The target is a bacterial 6-carboxy-5,6,7,8-tetrahydropterin synthase, an enzyme of queuosine biosynthesis. The site spans strand residues Cys11, Ala13 and His27 through Asn30, loop residues Arg15, Asn25, Leu26 and Asp66 through Tyr69, and the helical Glu72. All structures and binding outcomes here are computed, and none has been measured.

Target sequence: MFEICVESHFCAAHRLNNYLGACENLHGHNFKVEVVVRCKKLNQIYIGIDFKELKKYLKEILSTLDHRYLNEIDYFSKTNPTSEMIAKYIFETLKPRIKDCMLYSVSVYETPTSKVTYTED

Starting design, a 65-residue minibinder: GSRYLSPAEQARARRRVRRLFRRARRLRSKARKKAVLDQVAEIFSKVELDEELFEEFIELMREVR

Co-folded model of the target and the binder:
């Protein structure tokens, strides 16, 4: 089993609502995003998945979030744009593009020391 | 845990953010505006935001879309 990891980043603003409505829920971040893919099989040149191609898919997804107020995006307007929901969104959107390997995890770093990782099974 | 700067450091950081906002408004290049906004976002991860700073950040981000 091989794990292939790529990372990228995006800048966004988000407001996290709670039933108390506190103003300290306003956030702007440079988010780091790490993606892990697991491959059991290698191709004819002994590669599980191309780093450049995987990173391209990730960057395309992140470009739809980059320099945005996330609360205005339909997916997040019905929920909250928490790091958890951001990680889940990226995972769900990326998963159909990963072929011949398994999308294992998406990690979203809100700060260098604080991350949320989303996995399925 | 506390991921914010001290209150005095936050006050200085907010003043720096306001200078960065003025710089971003003068720039004509979207790429250069984005770079300045990235610096603002880095500071924002360390300070409590008020509505004024937050709304100005959102306004400037819309200009670089």

The binder meets the site mainly through its second and third helices. Each trial makes one substitution in the best design so far and is compared with that design.

The first trial is R65Q. The binder's Arg65, at the C-terminus, packs against the target's Arg68, bringing two positive charges together. Predicted binding is improved. Gln65 still rests on Arg68 and adds a hydrogen bond to the backbone of the target's His67, so it probably relieves the repulsion while gaining a polar contact. R65Q is carried forward.

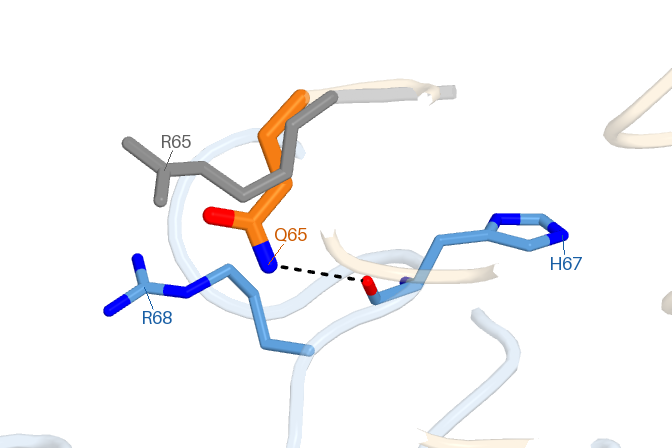
R65Q beside the target's His67 and Arg68, with the old side chain in gray, the new one in orange and target residues in blue. In every panel, a dashed line is a polar contact in that particular model; the text goes by what most predictions agree on, which may be fewer bonds.

Next comes E51L, in the third helix, where the binder's Glu51 forms a salt bridge with the target's Arg15. Predicted binding is sharply reduced, and the variant has no reliable placement on the target. Leucine offers arginine neither a charge nor a hydrogen bond, which likely accounts for the loss.

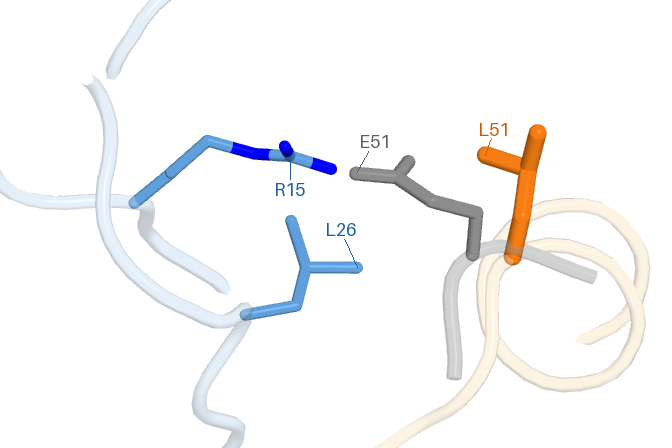
E51L with the target's Arg15 and Leu26.

E51F replaces the same salt-bridging glutamate with an aromatic ring. This variant is far inferior by the score, and its binding mode is uncertain. A ring can stack against arginine, but here that apparently cannot stand in for the charge pair.

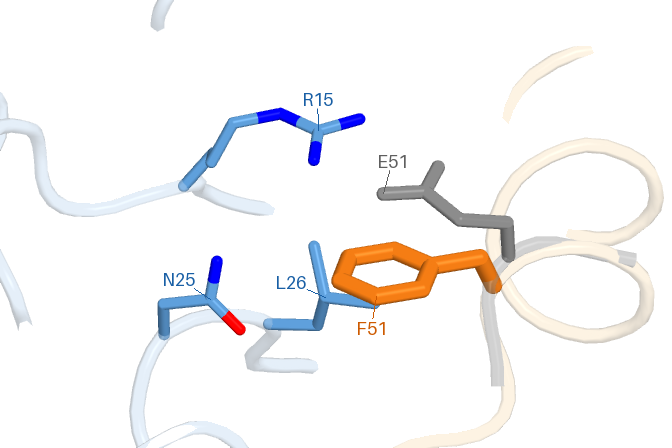
E51F laid onto the earlier design's pose, with the target's Arg15, Asn25 and Leu26.

V64I adds one carbon to the binder's Val64, which packs on the target's His67 from the end of the third helix. The result is a large reduction in predicted binding, with no dependable pose. There may be little spare room here, though no modelled contacts confirm that.

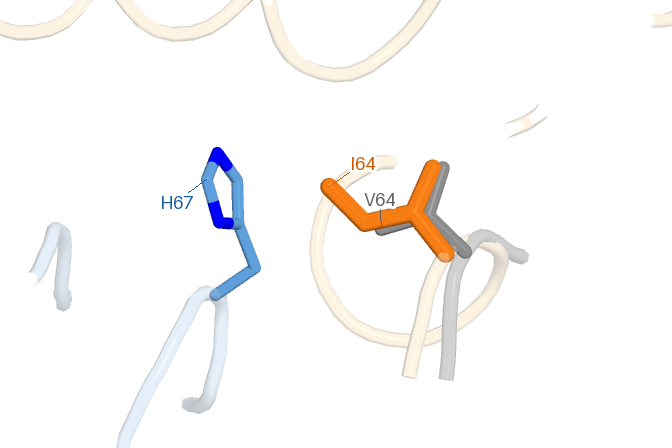
V64I laid onto the earlier design's pose, near the target's His67.

F54A removes a ring from the third helix, where the binder's Phe54 packs against the target's Ala13, His14, Leu26 and Tyr69. The variant is far superior by the score. Ala54 touches only Leu26, and the binder shifts. Its Ala41 moves from the target's His29 to Gly28, its Phe44 gains Leu26, and its Ser45 forms a backbone-to-backbone hydrogen bond with Gly28, while its Leu49 leaves Leu26 and His27.

The phenylalanine, despite its contacts, may have been holding the second helix away from a better fit along the target's strand. F54A joins R65Q in the best design so far.

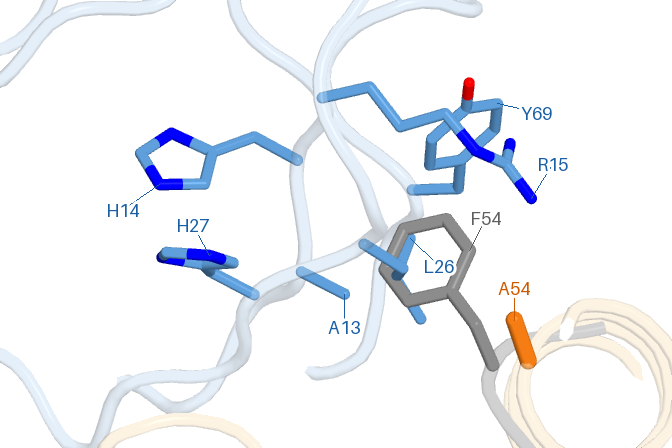
F54A among the target's Ala13, His14, Arg15, Leu26, His27 and Tyr69.

L49A shortens the binder's Leu49, which lies in the loop between the second and third helices and now has no consistent contact with the target. Predicted binding is greatly reduced, and the complex cannot be modelled with confidence. Interface contacts do not explain this. The leucine may instead support the binder's own fold.

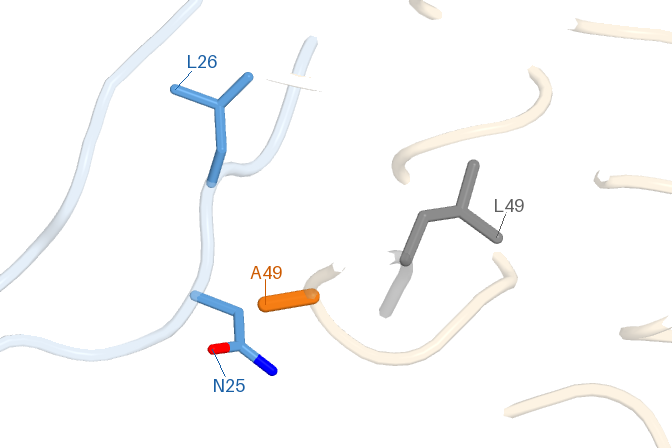
L49A laid onto the earlier design's pose, with the target's Asn25 and Leu26.

E42K reverses a charge on the second helix, where the binder's Glu42 hydrogen-bonds to the target's Asn30. Predicted binding is essentially unchanged. Lys42 only grazes Asn30, which suggests that this hydrogen bond contributes little. Glu42 stays.

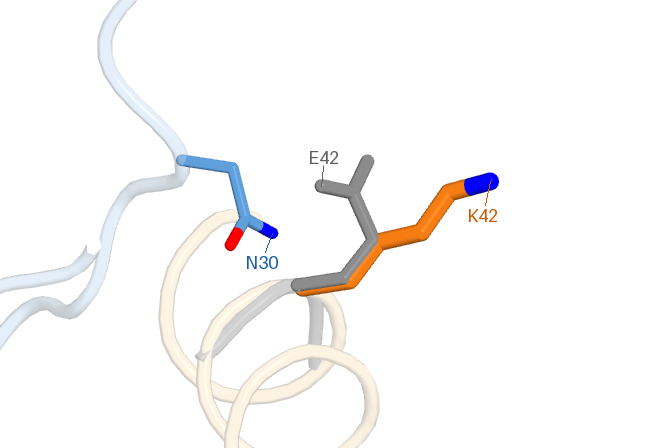
E42K beside the target's Asn30.

E51W puts the largest aromatic side chain in place of the binder's Glu51, the partner of the target's Arg15. By the score it is far inferior, and no convincing pose emerges. As with leucine and phenylalanine, added hydrophobic surface seems a poor trade for the salt bridge.

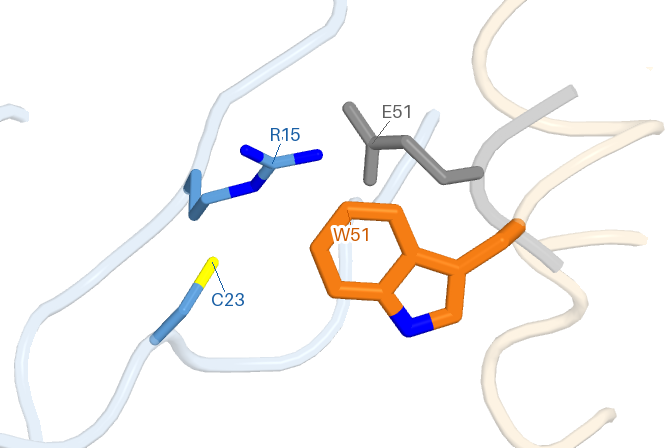
E51W with the target's Arg15 and Cys23.

F57Y adds a hydroxyl to the binder's Phe57, a third-helix residue that packs on the target's Ala13. Predicted binding is heavily reduced, leaving the binder's placement uncertain. One plausible reading is that the hydroxyl crowds a nonpolar contact or is buried without a hydrogen-bond partner.

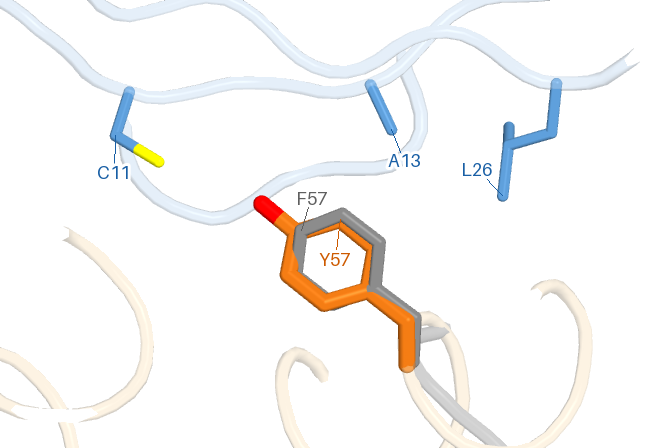
F57Y with the target's Cys11, Ala13 and Leu26.

I58V trims the neighbouring Ile58, which lies against the target's Leu26 and Tyr69. The two designs are about level by the score. Val58 keeps Tyr69 but loses Leu26, and the binder's Glu48 gains a hydrogen bond to the target's His27. Either these changes offset each other or neither matters much. Ile58 is retained.

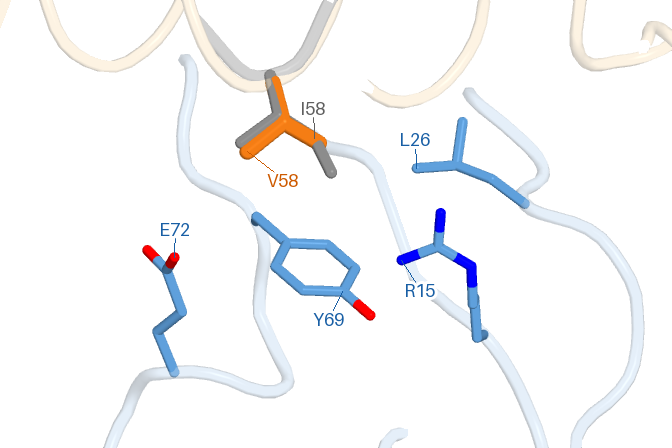
I58V with the target's Arg15, Leu26, Tyr69 and Glu72.

A41Q places a longer, polar side chain on the second helix, where the binder's Ala41 packs on the target's Gly28. The variant is far inferior by the score and yields no trustworthy pose. Alanine against glycine lets two backbones come very close, and glutamine probably cannot fit between them.

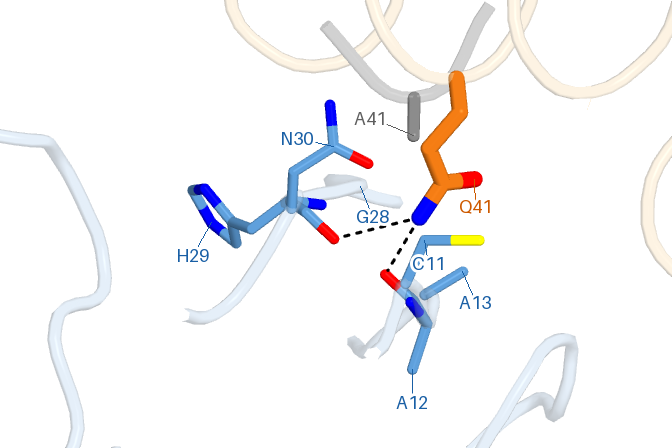
A41Q with the target's Cys11 through Ala13 and Gly28 through Asn30.

A54T gives the binder's Ala54, which touches the target's Leu26, a small branched side chain with a hydroxyl. Predicted binding is reduced by a wide margin, and the pose is unresolved. Alanine outperforms both threonine and phenylalanine here, so space is likely tight. Threonine's polarity and weaker preference for helices may add to the cost.

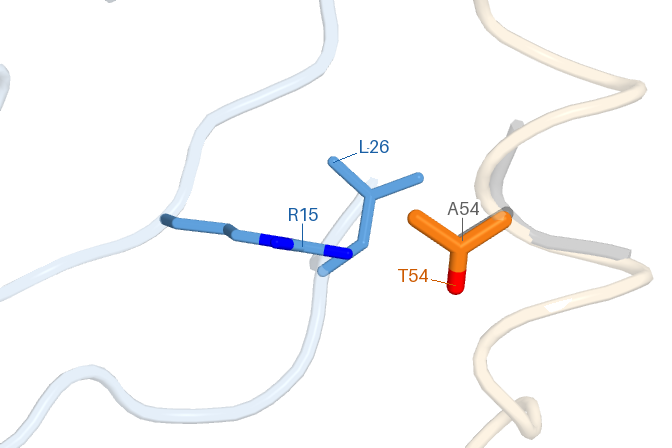
A54T with the target's Arg15 and Leu26.

D38S changes a second-helix residue. The binder's Asp38 hydrogen-bonds to the target's His67 and makes a backbone hydrogen bond with Asn30. The substitution is superior by the score. Ser38 keeps both bonds, so the contacts alone do not explain the gain. A small neutral group may be easier to bury than a carboxylate, particularly with the target's acidic Asp66 next to His67. The best design so far now carries R65Q, F54A and D38S.

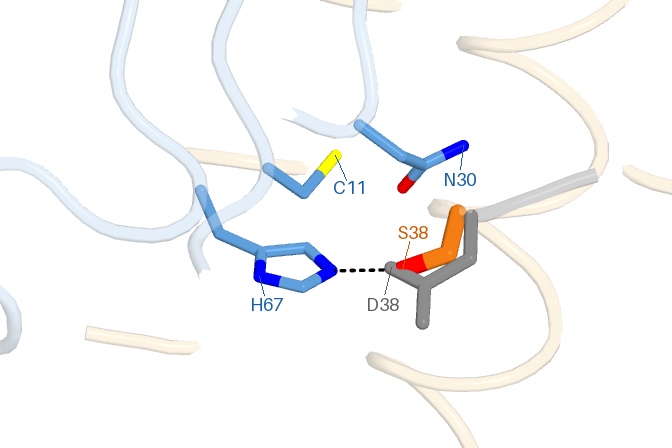
D38S with the target's Cys11, Asn30 and His67.

V64T swaps a methyl for a hydroxyl on the binder's Val64, which by now only brushes the target's His67. Predicted binding stays about the same. Thr64 touches His67 just as lightly, while the binder's Met61 loses its contact with the target's Tyr69. Taken with the earlier isoleucine result, this suggests that size matters more than polarity here. Val64 remains.

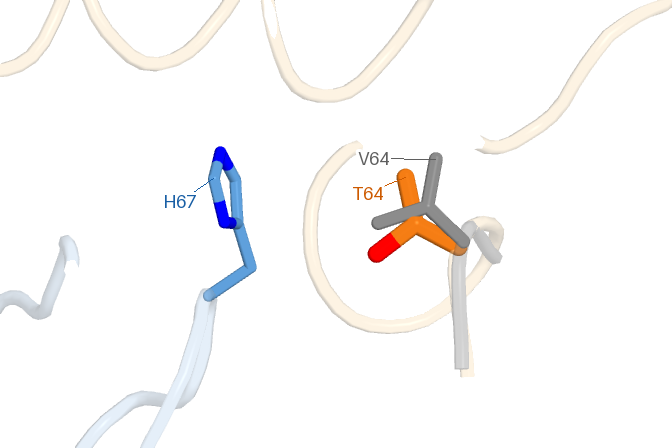
V64T near the target's His67.

F57N replaces the binder's Phe57, the ring on the target's Ala13, with a small amide. This is inferior by the score. Asn57 packs on the target's Leu26 instead, giving up Ala13. Since tyrosine also loses ground, the position seems to favor a nonpolar group of about phenylalanine's size.

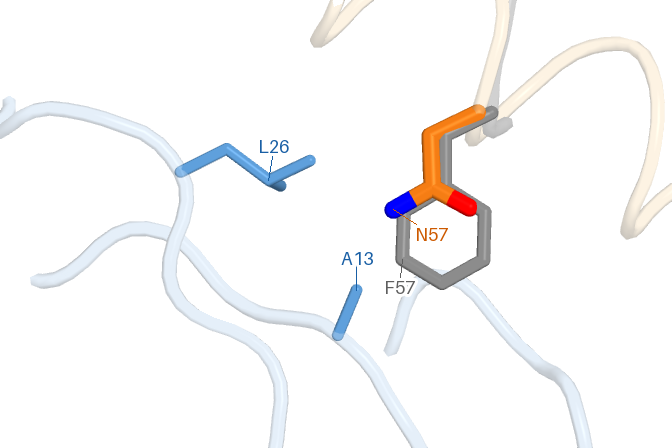
F57N with the target's Ala13 and Leu26.

E51Q keeps the shape of the binder's Glu51 but removes the charge that pairs with the target's Arg15. Predicted binding is reduced, though less than with the hydrophobic replacements. Gln51 still hydrogen-bonds to Arg15, and the binder's Phe44 loses its packing on the target's His27. With shape nearly constant, the charge itself appears to matter.

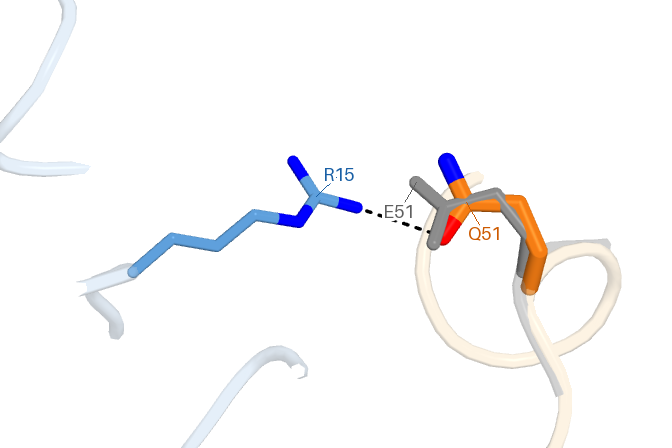
E51Q beside the target's Arg15.

K34Y alters the binder's Lys34 on the second helix. This lysine forms a salt bridge with the target's Asp66, packs on His67 and makes a backbone hydrogen bond with it. The variant is far inferior by the score, with no credible binding mode. Tyrosine cannot supply the charge, and its rigid ring may fit poorly where a flexible chain lay.

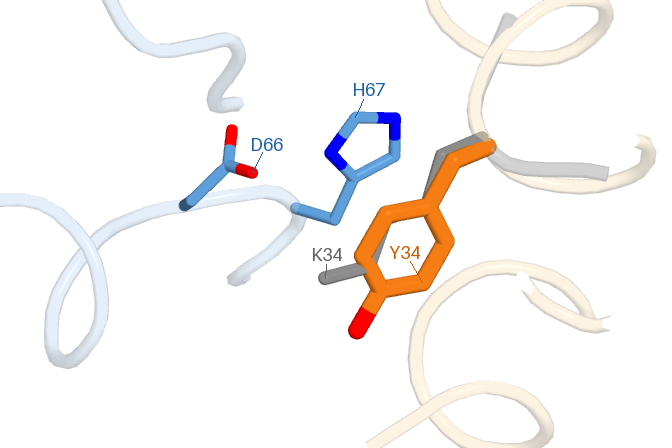
K34Y with the target's Asp66 and His67.

E51S puts a short polar side chain in place of the binder's Glu51 and its salt bridge to the target's Arg15. Predicted binding is reduced. Ser51 makes no lasting contact with the target, and the binder's Phe44 again loses the target's His27. Serine is probably too short to reach Arg15. It still costs less than the hydrophobic residues do, so their penalty likely involves bulk or nonpolar character as well as the missing charge.

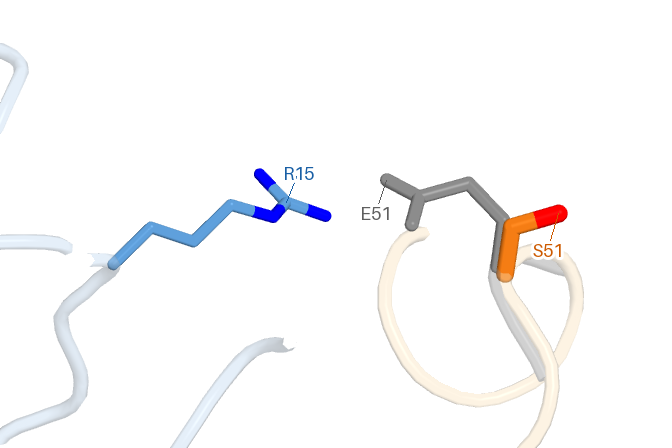
E51S near the target's Arg15.

The best design overall combines D38S, F54A and R65Q. It is far superior to the starting design by the score, and its interface is predicted with confidence.

Final sequence: GSRYLSPAEQARARRRVRRLFRRARRLRSKARKKAVLSQVAEIFSKVELDEELAEEFIELMREVQ

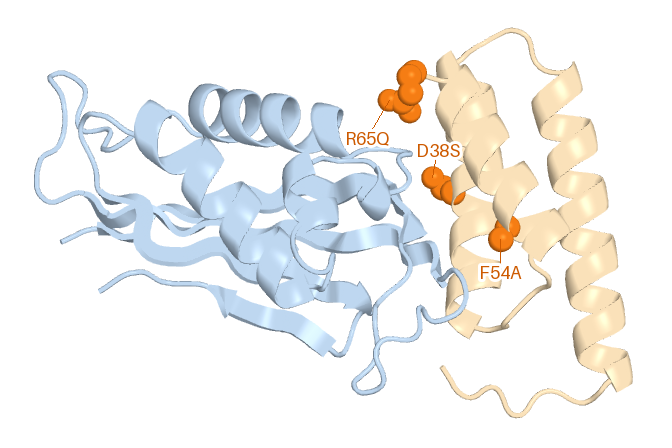
The final complex, with the target in pale blue, the binder in pale orange and the side chains that differ from the start as orange spheres.

Against this target, the predictions favor charges matched to the site: glutamate at binder position 51 for the target's Arg15, lysine at 34 for Asp66, and neutral glutamine over arginine at 65 beside Arg68. The binder's Glu55 and Arg62 also pair with the target's Arg15 and Glu72, although no trial tests them.

They also favor small side chains where the binder comes close: alanine at 41 against the target's Gly28, alanine at 54 against Leu26, and serine at 38 by Asn30 and His67. In the modelled fit, the binder's Ser45 bonds backbone to backbone with Gly28. Nonpolar packing comes from the binder's Phe57 on Ala13, along with Leu37, Phe44, Ile58 and Met61, of which only Ile58 is varied. Leu49 is worth keeping even without a steady target contact.

Lysine at 42, valine at 58 and threonine at 64 each appear tolerated. The changes predicted to cost most are large hydrophobic residues at 51, tyrosine at 34 or 57, alanine at 49, and added bulk at 41, 54 or 64.